A minibinder against bacterial cyclic pyranopterin monophosphate synthase

The target was bacterial cyclic pyranopterin monophosphate synthase: MSGLTHFDAAGHAHMVDVGGKQETQRIAIARGTIRMLPATFALIRDGKAKKGDVLGVARIAAIQGAKRTADLIPLCHPLALTRVAVDFELDDALPGVHCVVQVETFGRTGVEMEALTAVQVGLLTVYDMCKAVDRGMVITDVSVREKRGGKSGDWKAEDVAG

The starting binder had 75 residues: GKEEAEEKLASFLDQLKEEGLSDEASLFEDVLNNPSFSVDEDGNVVFKGPKTGETYTYTVETFIDIYEDYLDRSR

Predicted starting complex, target first:
């Protein structure tokens, strides 16, 4: 509010700095991959949008994982997350599934751990639902891809391979 | 249509609350408030995330079944 200045009134000097230096919007994006046999991939792809949709269940699990990060990671405190967006990408060439999670909060702490936990829980759910037909699935390449906000500023990981 | 689908989702949420399943209701609300979530004009639940371009579309009945499957597994 541009009208809040400390020199406009003799006793009105304490409201000028209402900018929330300590609390800001914080965003983190994490990504991970689960590799699998072609037959397992086909089951996931062909089950999309149907009863038993593996990715549908995994999305819910990932959202819960983000919410429960403080229950699992000792140095994390509970945060009021404002948004948890979970995306899956089917990769025919791998074959496998990529999970991308964007977490947002308004506060003093970044949400990288919440994004990472959500990815892991989502991919673990894929593993758990498909393990009867594919115990050899590999969860790999789980990393923070981007973060925004906070005193350290914005950061993006470099793409290594497409 | 869309209004009927939204009523079914609200009714399911109310059912969770009436059964005393407050954590489960809270999670359901978080799923519905997910920025990827919408209900289209045909009454389908749609998830479309900004990063992958993938779209996941379910009837309301299938979506609720998926949520109940999650709950059964998480028990």
């Amino acid at each position: 509010m541009s009208g809040l200045t400390h020199f406009d009134a003799a006793g009105h000097a304490h409201m000028v700095d209402v900018g929330g230096k300590q609390e800001t919007q914080r965003i983190a994006i994490a990504r991970g991959t689960i590799r699998m046999l072609p037959a397992t991939f086909a089951l996931i792809r062909d089950g999309k949008a149907k009863k038993g949709d593996v990715l549908g269940v995994a999305r819910i699990a990932a959202i819960q994982g983000a919410k429960r990060t403080a229950d699992l990671i000792p140095l994390c405190h509970p945060l009021a997350l404002t948004r948890v967006a979970v995306d899956f990408e089917l990769d025919d060439a791998l074959p496998g599934v990529h999970c991308v999670v964007q977490v947002e909060t308004f506060g003093r702490t970044g949400v990288e751990m919440e994004a990472l936990t959500a990815v892991q829980v989502g991919l673990l759910t894929v593993y758990d639902m498909c393990k009867a037909v594919d115990r050899g699935m590999v969860i790999t390449d789980v990393s923070v891809r981007e973060k925004r906000g906070g005193k350290s500023g914005d950061w993006k990981a470099e793409d290594v391979a497409g | 249509g869309k209004e009927e689908a939204e009523e079914k989702l609200a009714s399911f949420l109310d059912q969770l609350k009436e059964e005393g399943l407050s954590d489960e209701a809270s999670l359901f609300e978080d799923v519905l408030n997910n920025p990827s979530f919408s209900v289209d004009e045909d009454g389908n639940v749609v998830f479309k995330g900004p990063k992958t371009g993938e779209t996941y579309t379910y009837t309301v009945e299938t979506f609720i079944d998926i949520y109940e499957d999650y709950l059964d597994r998480s028990r």

The target site combined a helical face (Val57, Ile60, Ile63, Lys67), a strand edge (Val84 to Leu90) and a loop (Lys48 to Asp53). The binder covered the face with helices and met the edge and loop mainly with its own loops and strands. All structures here were modeled, and every effect on binding is a prediction, not a measurement. Each step altered the incumbent, the best design so far.

The first step was Ser36Asn + Thr62Val. Binder Ser36 had grazed target Val86 and Asp87, and helical Thr62 had rested on target Lys50. The pair was computed to be favorable and became the incumbent. Asn36 hydrogen-bonded to the backbone of target Val86, while Val62 kept the lysine contact. The longer amide plausibly reached the strand edge better, though neither replacement was tested alone.

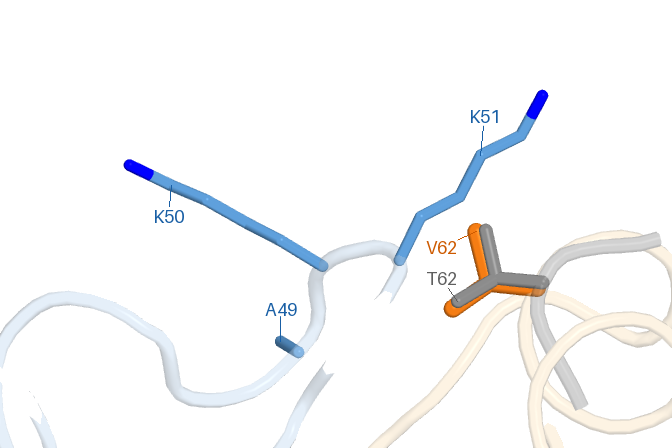
Thr62Val beside target Ala49, Lys50 and Lys51, with the old side chain gray, the new one orange and target residues blue. Each close-up shows one of several predicted models, with close polar atoms joined by dashes; the text counts only contacts that most of the models share.

Next came Asn34Asp + Ile66Phe. Binder Asn34, in a loop, had hydrogen-bonded to the backbone of target Val84, and helical Ile66 had lain against target Asp53, Gly56 and Val57. The calculation strongly disfavored the pair and found no reliable placement. Aspartate may have lacked a needed hydrogen-bond donor, or phenylalanine may have crowded the target helix.

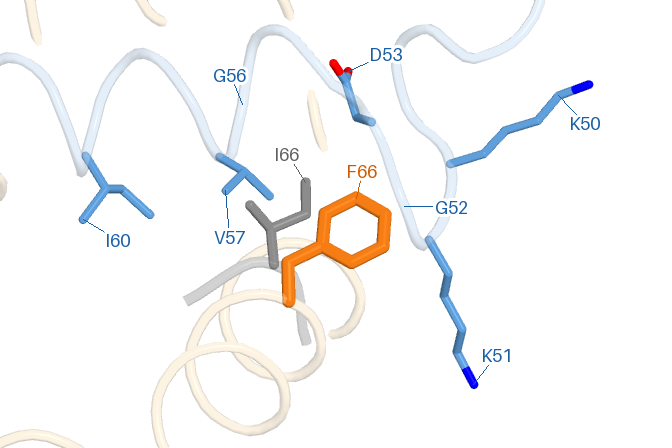
Ile66Phe overlaid on the earlier pose, near target Asp53, Gly56 and Val57.

Glu54Tyr + Tyr70Met changed a binder strand residue that brushed target Phe88, Glu89 and Leu90, and a helical ring covering target Val57, Ile60 and Ala61. This variant scored far below the incumbent, with its position on the target uncertain. Losing the broad ring or the acidic group could have been responsible.

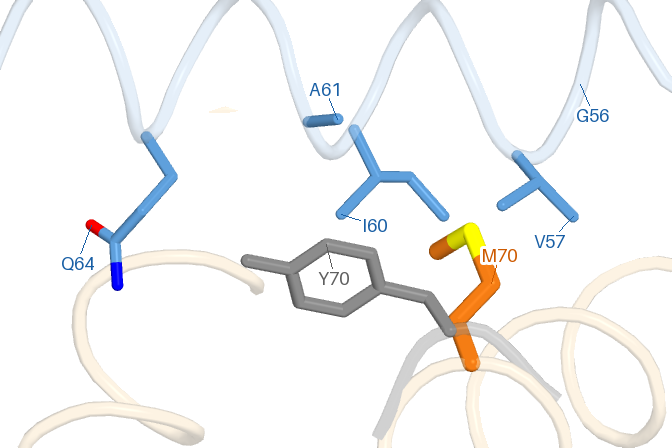
Tyr70Met overlaid on the earlier pose, near target Val57, Ile60 and Ala61.

In Thr55Ile + Val62Thr, binder strand residue Thr55 had only skimmed target Lys48, and Val62 had leaned on target Lys50. The calculation was essentially indifferent, so the incumbent stayed. Ile55 made a backbone hydrogen bond to target Lys48 and Thr62 kept the packing, but binder Thr52 lost its hydrogen bonding to target Asp87. These shifts may have canceled, and either small branched residue seemed acceptable at position 62.

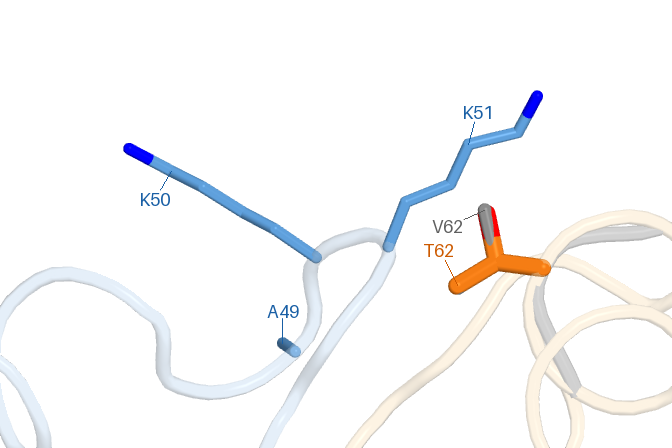
Val62Thr beside target Ala49, Lys50 and Lys51.

The following step was Pro50Leu + Tyr56Trp. Binder Pro50 had made glancing contact with target Asp87. Strand residue Tyr56 had nestled against target Lys48, Leu55 and Phe88, hydrogen-bonding to the Phe88 backbone. The result was a predicted gain, and both replacements were carried forward. Leu50 touched target Ala85 and formed a backbone hydrogen bond to target Asp87, perhaps helped by the backbone NH that proline lacks. Trp56 kept the packing, probably with more surface, and its hydrogen bond went to target Asp53 instead.

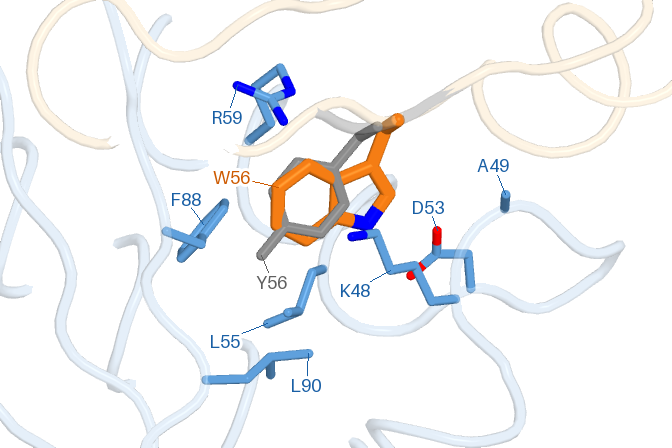
Tyr56Trp among target Lys48, Asp53, Leu55 and Phe88.

Asn34Lys + Tyr67Arg involved binder Asn34, by then only lightly touching target Ile63 and Val84, and helical Tyr67, which lay on target Ile60. A large predicted loss followed, without a dependable model of the complex. Arginine's charge would likely suit the nonpolar isoleucine poorly, although the lysine could also have contributed.

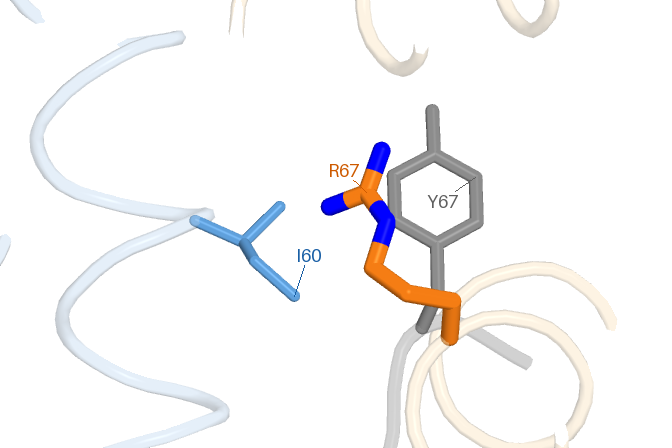
Tyr67Arg overlaid on the earlier pose, beside target Ile60.

With Glu54Trp + Arg73Val, the residues replaced were binder Glu54, now salt-bridged to target Lys48, and helical Arg73, which rested on target Met129. The pair was computed to be very unfavorable, and no convincing arrangement emerged. Tryptophan could not pair charges with the lysine, and valine may have been too short to reach the methionine.

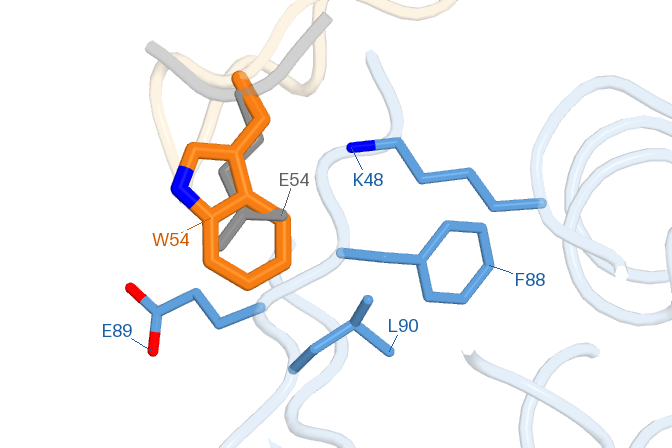
Glu54Trp overlaid on the earlier pose, near target Lys48, Phe88, Glu89 and Leu90.

Phe47Met + Tyr58Phe altered two binder strands. Phe47 had lain against target Arg59, while Tyr58 had touched target Ala49 and Asp53 and hydrogen-bonded to the latter. The variant scored well below the incumbent. Met47 scarcely reached the arginine, and Phe58 retained only the alanine contact. An aromatic face suits a cation and a hydroxyl suits a carboxylate, so either removal could have mattered.

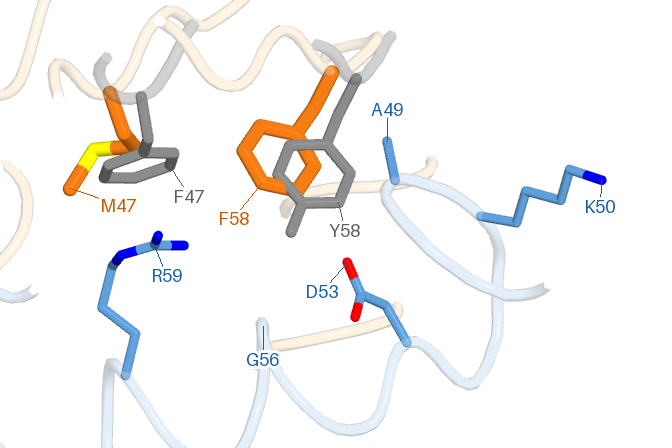
Tyr58Phe and Phe47Met near target Ala49, Asp53 and Arg59.

The next step combined Asp30Ser + Leu50Val + Tyr67Arg. Helical binder Asp30 had formed a salt bridge with target Lys67, Leu50 had met target Ala85 and Asp87, and Tyr67 had covered target Ile60. The calculation heavily disfavored the combination and could not place it with confidence. Arginine at binder position 67 again came under suspicion, but removing the salt bridge or branching the loop residue offered other explanations.

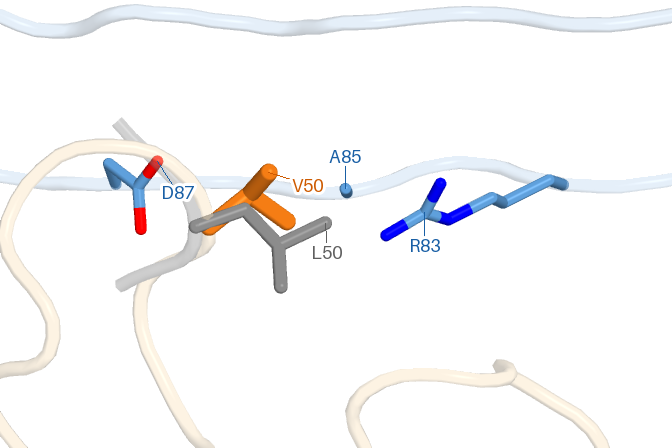
Leu50Val near target Arg83, Ala85 and Asp87.

Glu54Leu + Trp56Gln addressed the binder's salt bridge to target Lys48 and the indole lying against target Lys48, Leu55 and Phe88. The predicted loss was large. Leu54 made only faint contacts. Gln56 still touched target Leu55 and hydrogen-bonded to target Arg59, but no longer packed against Lys48 or Phe88. That new bond apparently could not make up for the missing ring and charge.

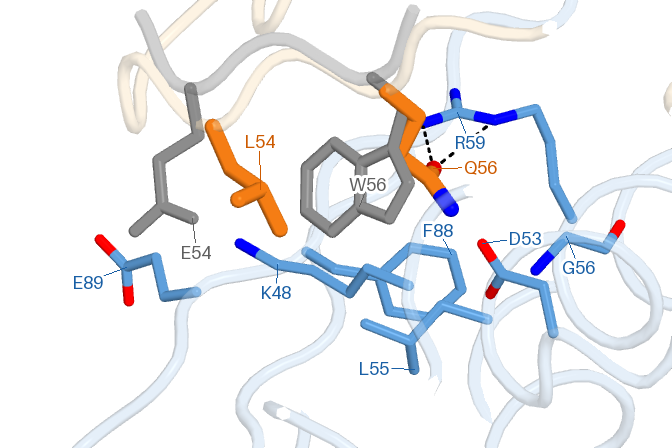
Trp56Gln and Glu54Leu near target Lys48, Leu55, Arg59 and Phe88.

In Phe47Lys + Arg73Met, the original binder residues had rested on target Arg59 and Met129, respectively. This pair was computed to be strongly unfavorable, leaving no trustworthy bound structure. Lysine would have put a positive charge beside the arginine in place of a complementary ring, a likely cost, while the methionine's share remained unknown.

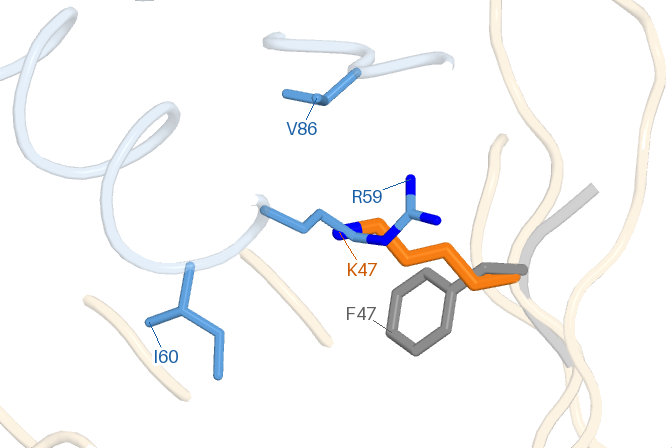
Phe47Lys overlaid on the earlier pose, near target Arg59, Ile60 and Val86.

Ile66Val + Asp69Tyr changed the binder helix where Ile66 touched target Gly56 and Val57, and Asp69 touched Val57. The variant scored about level with the incumbent and was not kept. Val66 preserved its contacts, suggesting that a smaller branched residue fit. Tyr69 reached target Met129 as well as Val57, but binder Arg73 lost that methionine, so one contact may simply have displaced another.

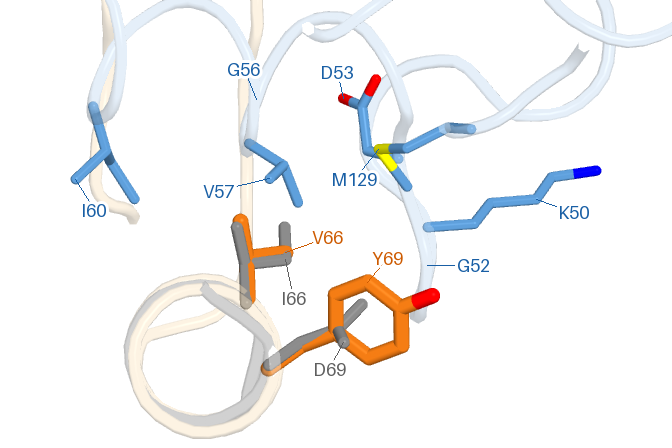
Ile66Val and Asp69Tyr near target Gly56, Val57 and Met129.

Then came Lys51Ala + Tyr58Ser. Binder loop residue Lys51 had made a backbone hydrogen bond to target Asp87, with its charge close to target Arg148. Tyr58 had engaged target Ala49 and Asp53. The calculation disfavored the pair by a wide margin. Ala51 hardly met the target's Asp87, and Ser58 hardly met its Ala49. Any relief from charge repulsion was probably outweighed by the lost packing and hydrogen bonds.

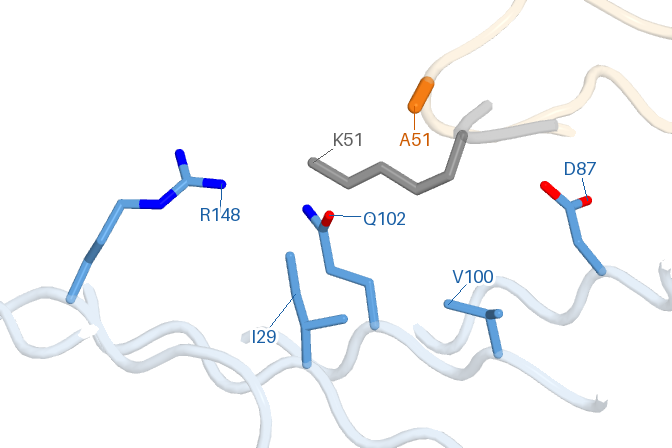
Lys51Ala near target Ile29, Asp87, Val100 and Arg148.

Asn34Ser + Lys51Leu + Glu68Lys involved binder Asn34, loosely against target Ile63 and Val84, Lys51, near target Asp87 and Arg148, and helical Glu68, which had no steady partner on the target. The calculation favored this variant, and it became the incumbent. Ser34 hydrogen-bonded to the backbone of target Val84. Leu51 kept the backbone bond to target Asp87 and settled on target Ile29 and Val100, while Lys68 stayed clear of the interface. Leucine plausibly removed repulsion and supplied bulk that alanine lacked, but the credit could not be divided.

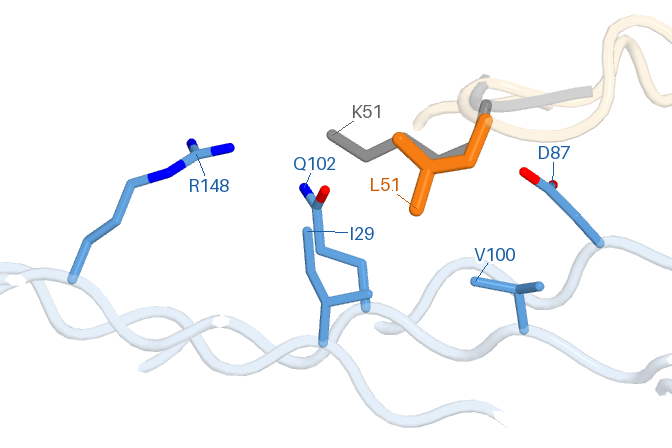
Lys51Leu near target Ile29, Asp87, Val100 and Arg148.

In Thr52Asp + Tyr58Phe + Val62Tyr, binder loop residue Thr52 had lain along target Asp87 to Glu89, hydrogen-bonding to the Phe88 backbone. Tyr58 had contacted target Ala49 and bonded to Asp53, and Val62 had touched target Lys50. The outcome was a steep predicted loss. Asp52 barely reached target Glu89, perhaps repelled by the acidic strand, and binder Leu51 lost its bond to target Asp87. Phe58 only grazed target Asp53, and a new hydrogen bond to it from Tyr62 evidently did not compensate.

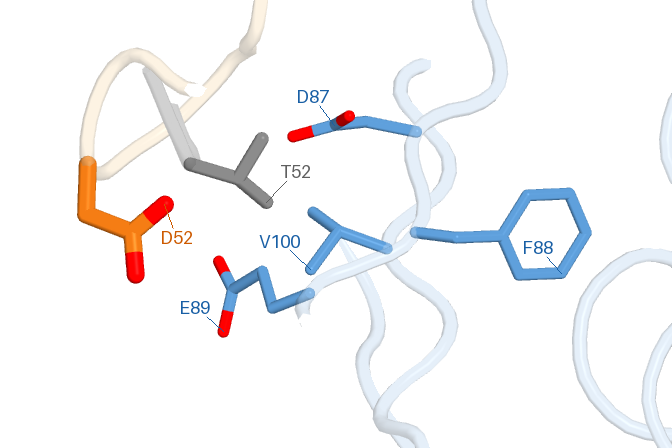
Thr52Asp near target Asp87, Phe88, Glu89 and Val100.

Glu54Ala + Tyr70Leu changed binder Glu54, which engaged target Lys48, Glu89 and the Leu90 backbone, and Tyr70, which covered target Val57, Ile60 and Ala61. The design scored far below the incumbent. Leu70 kept the same partners, whereas Ala54 merely brushed target Phe88. Losing the glutamate's polar contacts seemed the likelier cause, though a cost from the smaller leucine could not be excluded.

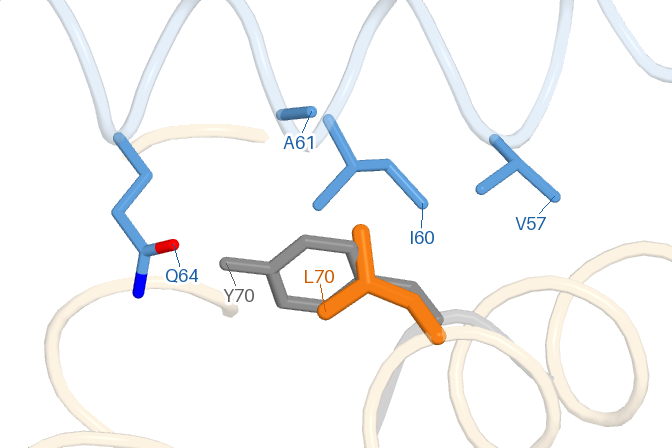
Tyr70Leu against target Val57, Ile60, Ala61 and Gln64.

The best design carried Asn34Ser + Ser36Asn + Pro50Leu + Lys51Leu + Tyr56Trp + Thr62Val + Glu68Lys. It scored far above the start, with a confidently predicted interface.

Its sequence was: GKEEAEEKLASFLDQLKEEGLSDEASLFEDVLNSPNFSVDEDGNVVFKGLLTGETWTYTVEVFIDIYKDYLDRSR

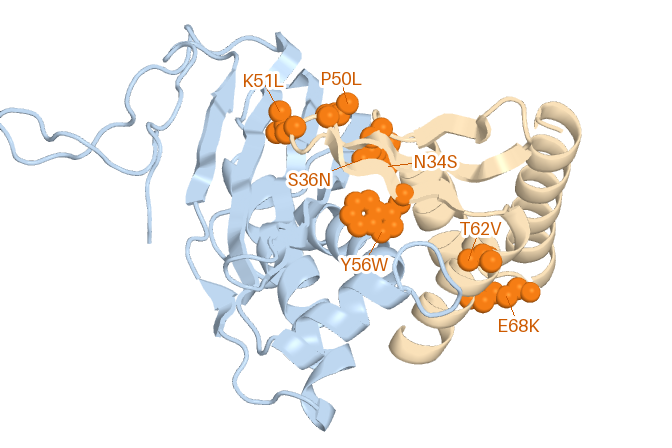
The final complex, with the target pale blue, the binder pale orange and side chains that differ from the start as orange spheres.

For this target, the predictions favored hydrogen bonds along the strand edge, from small neutral polar residues at binder positions 34, 36 and 52 and from the backbone at 50 and 51. Leucine at 51 suited target Ile29 and Val100. Around the target loop, they favored glutamate at binder 54 for Lys48, a large aromatic at 56 for Leu55 and Phe88, and tyrosine at 58 for Asp53. On the target helix, the best design kept Phe47 against Arg59, Asp30 against Lys67, and Leu27, Val31, Ile66, Tyr67 and Tyr70 over the nonpolar face, with Arg73 reaching target Met129. Small branched residues served at binder 62 and 66.

The calculations argued against positive charge at binder 47 or 67, acid at 52, smaller residues at 56 or 70, and giving up Glu54 or Tyr58. Because replacements always came in combination, the warnings that recurred across different steps, especially at 54 and 58, deserved the most weight.